Fitting a minibinder to a bacterial DUF6916 domain

How can a small protein grip a surface where oily and charged side chains lie side by side? Nonpolar groups gain from being covered, while charges resist losing their water unless a partner compensates. That is the problem posed by this bacterial DUF6916 domain-containing protein, whose site spans strands, loops and a stretch of helix.

The target sequence: MTLDTLSPGAFSECIGQTFRLHLDPLGWVEAELIDVTPAGSRTVEAARAVGRREPFSIVLRAPGDRLAPQRTYTLENERLGRLDVFLVPIGPDALGMRYEAVFG

The starting binder, 85 residues long: EEFEYIPYYTYREVVENENYGYDFVYLTLLKNGKILVASQNNPEKQKEVDSVEEFVEALEELGISEESEGFEELVEKAKELLAEQ

Predicted complex (target, then binder):
């Protein structure tokens, strides 16, 4: 499955599931998909103006106190396969560090 | 390549980009007081800036100019982040 064909519905079916966040060179860590959110109205309007699909965001949570830097990572999930996704740390919650990616 | 973040001070804005139509731009306040600027379309071109002038130059390198929709909101956000120090 590619980033161009992914939908928020496909991700919503994976809420609560584990993604492998691949870290070079140390293998991978597990992160849970905790949120799938449509983009705000301004972003939707920008996408429509250029004929692109409506964008959305996801949030992943990796347990522990490790902070992965902002960069493109390979994510892997049993249902969705492998994805190359730009992840941005957006701050921890009680269960770990949260990371956001946007699609569009 | 490792940046020292201040968690909770990352903002994302949508902006017109002359090369891609639109773009998502992230602004992250760093512990050294600078802003890390990143584009979803060009994530390898991340850049630290410490003034609005440098921020505007970084946006122009990413294909985002003062004529781009969303530019003024990005500049306003950068001013807010730089003022929080």
């Amino acid at each position: 499955m590619t980033l161009d064909t992914l939908s928020p519905g496909a991700f919503s079916e994976c809420i609560g599931q584990t993604f492998r966040l691949h870290l070079d060179p140390l293998g991978w860590v597990e992160a849970e998909l905790i949120d799938v959110t449509p983009a705000g109205s301004r972003t939707v309007e920008a996408a429509r103006a250029v004929g692109r699909r409506e964008p959305f965001s996801i949030v992943l949570r990796a347990p522990g106190d490790r902070l992965a830097p902002q960069r493109t990572y390979t994510l892997e999930n049993e249902r969705l396969g492998r994805l190359d996704v730009f992840l941005v740390p957006i701050g921890p919650d009680a269960l770990g560090m949260r990371y956001e990616a946007v699609f569009g | 390549e490792e940046f020292e973040y201040i968690p909770y001070y990352t903002y994302r804005e949508v902006v017109e980009n002359e090369n891609y139509g639109y773009d998502f731009v992230y602004l992250t306040l760093l512990k050294n007081g600078k802003i890390l600027v990143a584009s979803q379309n060009n994530p390898e071109k991340q850049k630290e800036v410490d003034s609005v002038e440098e921020f505007v130059e970084a946006l122009e390198e990413l294909g985002i100019s003062e004529e781009s929709e969303g530019f003024e909101e990005l500049v306003e956000k950068a001013k807010e982040l730089l003022a929080e120090q």

All structures and binding changes here are computed predictions, not laboratory observations. Every substitution is in the binder, and each design is built from and compared with the reference, the best design up to that point.

1. If we swap V to P at position 14, does the binder hold the target any differently? Not really; the predicted hold is much the same, and the reference stays. This position, on the binder's first strand, rests against T43 in the target's helix with either residue. Proline usually suits strands poorly, but its ring seems to supply a comparable nonpolar surface here.

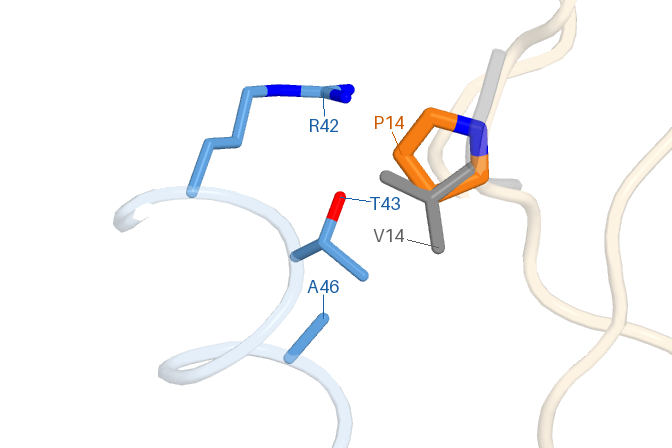
V to P at position 14 beside target R42, T43 and A46, with the old side chain gray, the new one orange and target residues blue. Each close-up shows one of several predicted models, with close polar atoms joined by dashes; the text follows the consensus of the predictions, so the two can differ.

2. How does L to H at position 36 fare against the reference? It is predicted to fare worse and is dropped. The leucine, on the binder's third strand, only grazes target Q70. The histidine design cannot be placed reliably on the target, so its contacts are unknown. A polar ring may fit poorly here, though that is only an inference.

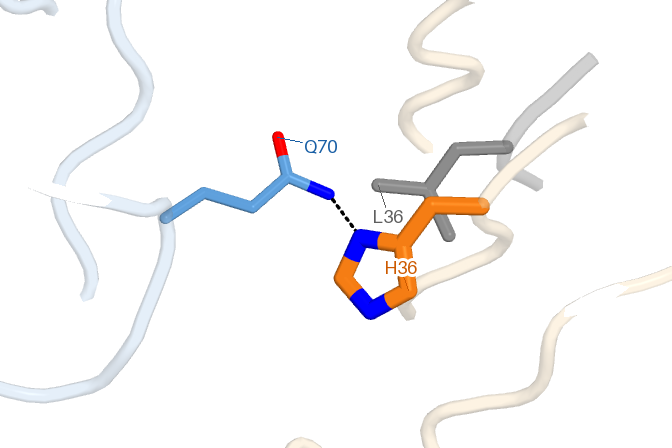
L to H at position 36, with target Q70.

3. Does T to V at position 10 improve recognition of the target? Yes, predicted recognition improves, and this becomes the reference. Both residues, on the first strand, just brush target V88 and P89, so no new contact explains the gain. Valine keeps threonine's branched shape but has a methyl in place of the hydroxyl, which plausibly suits these nonpolar neighbors.

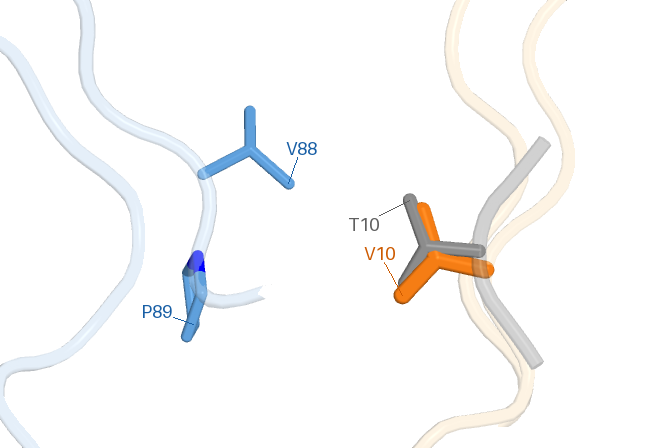
T to V at position 10, with target V88 and P89.

4. Would I to M at position 6 make a stronger or a weaker candidate? Stronger, the prediction suggests, and it is carried forward. The isoleucine in this binder loop has no lasting contact, whereas methionine lies against target L67 and M97. Binder Y26 also gains packing against target E100, while binder Y5 gives up its contacts with target L67, P89 and the Q70 backbone. The longer, flexible side chain probably reaches a nonpolar patch that isoleucine misses.

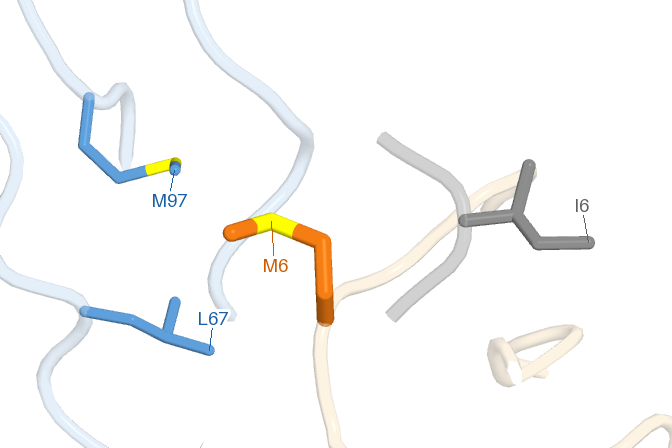
I to M at position 6, with target L67 and M97 and the old binder laid onto the new pose.

5. With R to D at position 12, E to M at position 69 and G to A at position 70, does the hold change? Yes, it is predicted to weaken greatly, so none is kept. Binder R12, on the first strand, forms a salt bridge with target E100 and leans on target V102; aspartate instead puts a negative charge near that glutamate. Binder Y26 loses its contacts with E100 too. In a binder loop, positions 69 and 70 stop skimming target R42, and the methionine meets target A46. Charge repulsion is a likely cause, but the three substitutions cannot be separated.

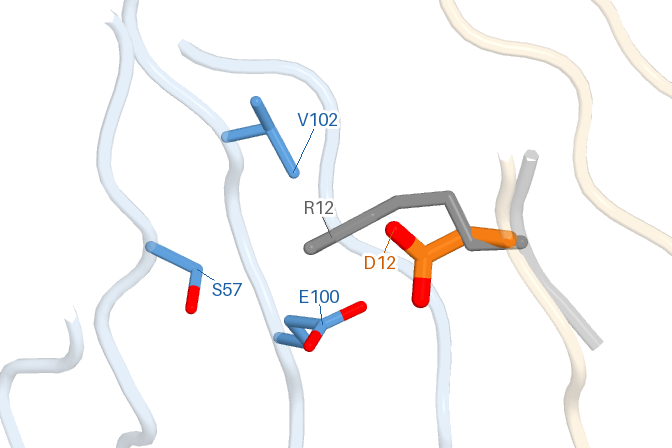
R to D at position 12, with target S57, E100 and V102.

6. How does Y to K at position 26 compare with the reference? It fares far worse in the prediction and is discarded. The tyrosine, on the second strand, covers target V88 and E100 and hydrogen bonds to the latter. Lysine might seem a natural partner for E100, yet no trustworthy bound arrangement emerges. A positive charge apparently cannot replace a broad ring tipped with a hydroxyl.

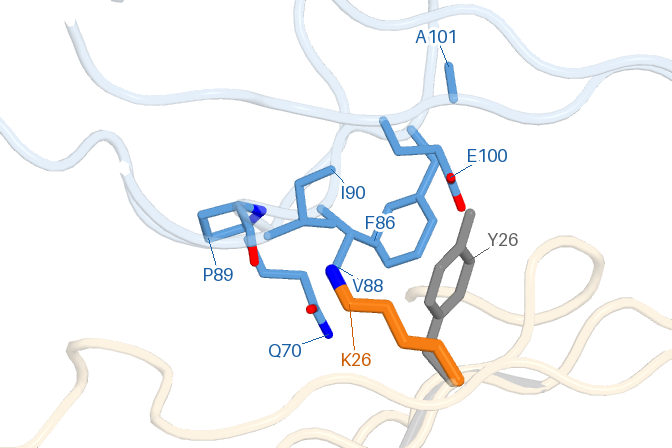
Y to K at position 26, laid onto the earlier design's pose, with target residues including F86, V88 and E100.

7. Does Y to E at position 26 improve recognition? No, predicted recognition worsens sharply, and tyrosine stays. Again the binder's placement is too uncertain to read contacts from. Glutamate would remove the ring from target V88 and bring a like charge toward target E100. Since both charges do badly here, losing the tyrosine is the simpler shared explanation.

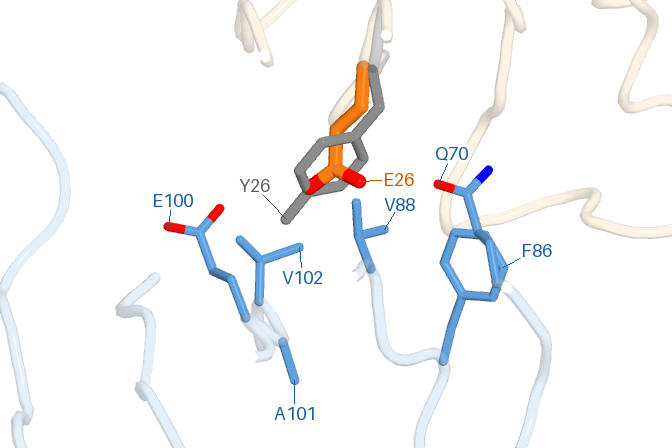
Y to E at position 26, laid onto the earlier design's pose, with target residues including F86, V88 and E100.

8. Would Y to F at position 22 give a stronger or a weaker candidate? Much weaker, as modelled, so the reference stands. Either ring, on the second strand, lies across target A46, A47, V50 and R52, and these local contacts do not explain the drop. Farther away, binder M6 loses target L67, and binder Y26 loses its packing and hydrogen bond with target E100. Removing the hydroxyl may alter how the whole binder sits.

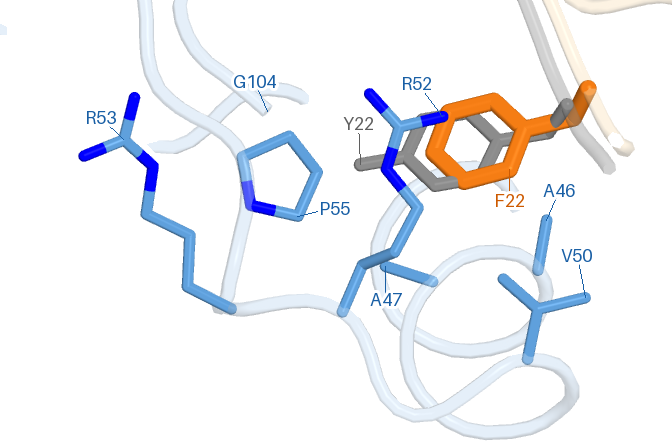
Y to F at position 22, with target residues including A46, A47, V50 and R52.

9. If we change P to L at position 43, does the binder hold on any differently? Yes, its predicted hold is far weaker, and proline is retained. Both residues touch target F86 from a binder loop. Elsewhere, binder M6 leaves target L67 and M97, binder V10 shifts from target I90 to V88, and binder T28 gains a hydrogen bond to target Q70. Proline's rigidity may set a loop shape that positions the rest of the interface.

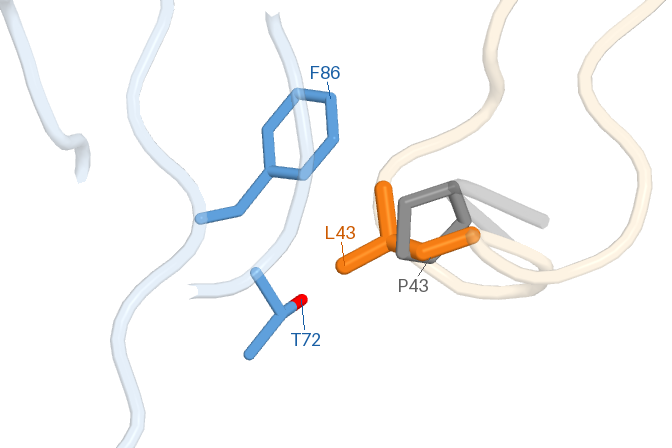
P to L at position 43, with target T72 and F86.

10. How does a design with E to D at position 2, Q to V at position 40 and N to Q at position 42 fare? It is predicted to fare better, and all three loop substitutions enter the reference. Position 2 still only grazes target L67, and position 42 still has no regular partner. Valine at 40 gives up glutamine's hydrogen bond to the backbone of target V102 but still packs against that residue, while binder Y22 loses target V50. Pairing two valines is chemically reasonable, but no single substitution can take the credit.

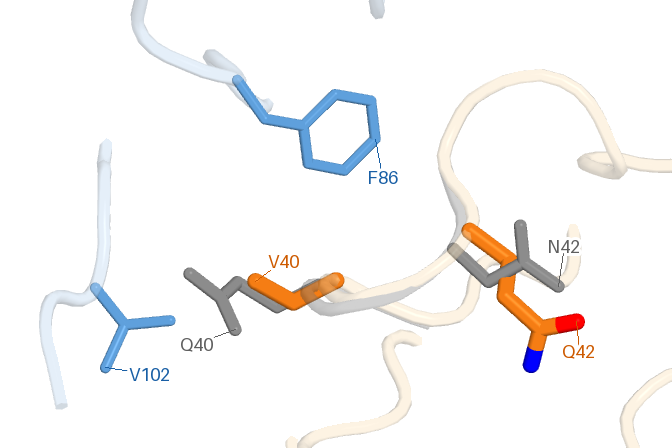
Q to V at position 40 and N to Q at position 42, with target F86 and V102.

11. Does V to E at position 10 improve recognition? No, computed recognition becomes far worse, and valine remains. In the current reference the valine sits against target I90. Glutamate keeps that contact but places its charge near target E100, and binder Y26 stops packing on E100. Repulsion is a plausible cause, and valine's advantage over both threonine and glutamate suggests a preference for a nonpolar side chain.

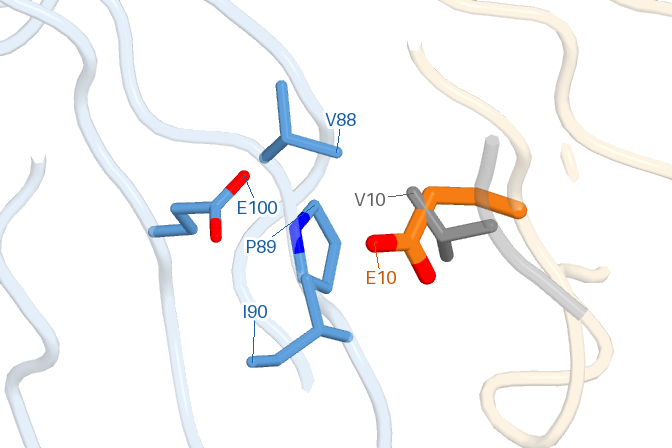
V to E at position 10, with target V88, P89, I90 and E100.

12. Would Y to L at position 8 make a stronger or a weaker candidate? Stronger, by prediction, and it becomes the reference. Neither residue keeps a steady contact with the target from this spot on the first strand. However, binder V14 now packs against target T43, and binder Y26 against target V102. The benefit seems indirect, perhaps because the smaller side chain lets the binder's strands settle closer.

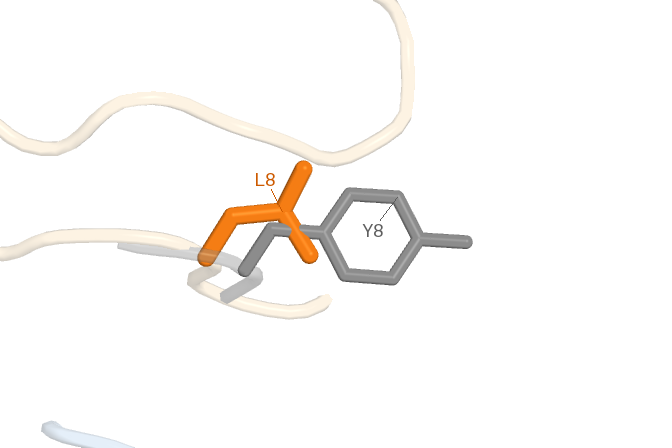
Y to L at position 8, with no target residue close enough to draw.

13. If we swap E to Q at position 84, does the hold change? Not really; it is predicted to be about the same, and the reference is unchanged. This position, at the end of the binder's second helix, engages the target with neither residue, so removing its charge probably matters little.

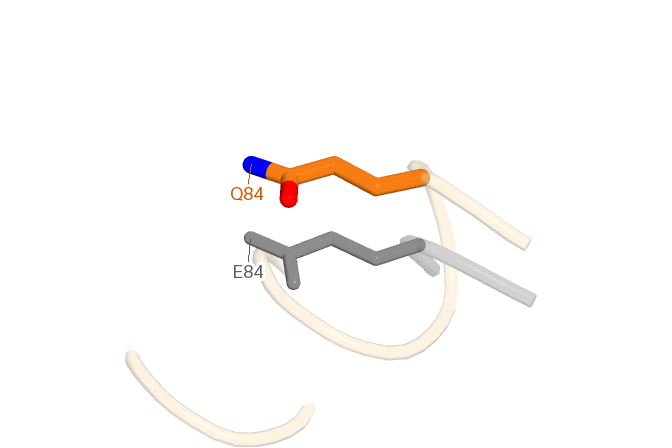
E to Q at position 84, with no target residue close enough to draw.

14. How do M to I at position 6, R to W at position 12 and Y to T at position 22 fare together? The design is predicted to fare worse and is set aside. Tryptophan spreads over target A39, T43, P55 and V102, but the salt bridge to target E100 is gone. Isoleucine loses methionine's contact with target M97 and merely brushes L67. Threonine keeps target R52 but leaves A46 and A47 uncovered. New contacts elsewhere, including a hydrogen bond from binder Y11 to target R42, evidently do not compensate. The blame cannot be divided, although design 4 already favors methionine over isoleucine.

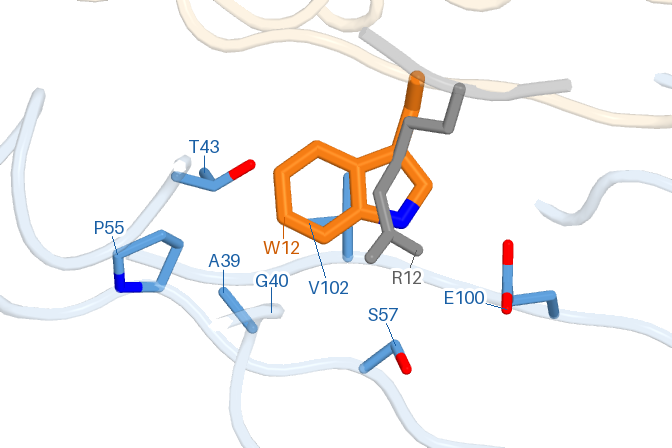
R to W at position 12, with target residues including A39, T43, P55, E100 and V102.

15. Does E to D at position 61 improve recognition? No; predicted recognition is essentially unaffected, and the substitution is not adopted. It shortens a side chain on the binder's first helix while keeping its charge, and neither version has a stable partner on the target.

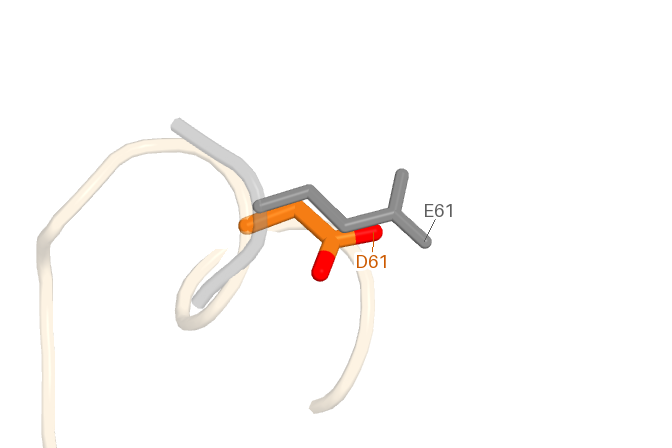
E to D at position 61, with no target residue close enough to draw.

16. Would F to Y at position 3 give a stronger or a weaker candidate? Neither; it looks equivalent in the prediction, so phenylalanine stays. Neither ring in this binder loop makes sustained contact with the target, which presumably leaves the added hydroxyl little to do.

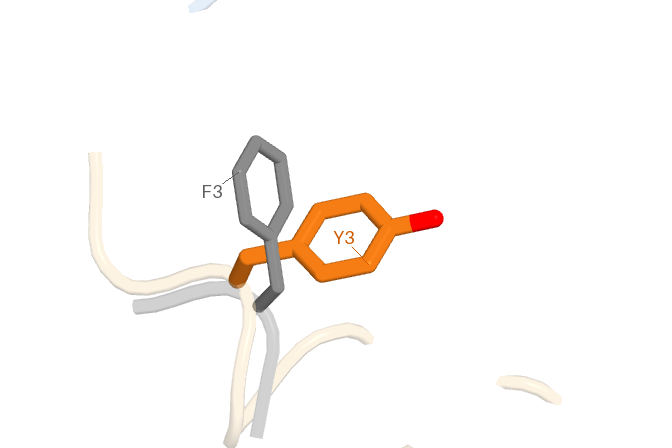
F to Y at position 3, with no target residue close enough to draw.

The best overall is design 12, predicted to bind far better than the starting binder, with a confidently modelled interface. It carries D2, M6, L8, V10, V40 and Q42.

Its sequence: EDFEYMPLYVYREVVENENYGYDFVYLTLLKNGKILVASVNQPEKQKEVDSVEEFVEALEELGISEESEGFEELVEKAKELLAEQ

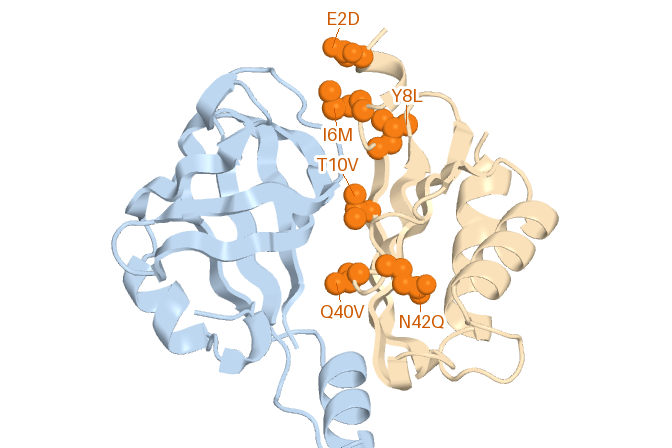
The whole final complex, with the target pale blue, the binder pale orange and side chains that differ from the start as orange spheres.

What, then, does this target want from a binder? The predictions favor nonpolar cover with a few well-placed polar partners. At its heart, they favor binder Y26 over target V88 and V102, hydrogen bonded to target E100, with binder R12 supplying a salt bridge to the same glutamate. They also favor a flexible methionine at binder position 6 reaching target M97, a small nonpolar valine at 10 against target I90, tyrosine at 22 over target A46, A47 and R52, and proline at 43 against target F86. Leucine is preferred to histidine at 36, beside target Q70, and to tyrosine at 8, apparently indirectly.

Other modelled contacts are not tested individually: binder P7 with target L67, P89 and I90; binder F24 with target T43, P55 and V102; binder A38 with target F86; binder V40 with target V102; the salt bridge from binder E13 to target R42; and hydrogen bonds from binder Q46 to target Q70.

The predictions argue against acidic side chains near target E100, either charge at binder position 26, and assuming that a swap at 22 or 43 is harmless because it preserves local packing. The conservative changes at binder positions 3, 61 and 84, which lack steady target contacts, make little predicted difference.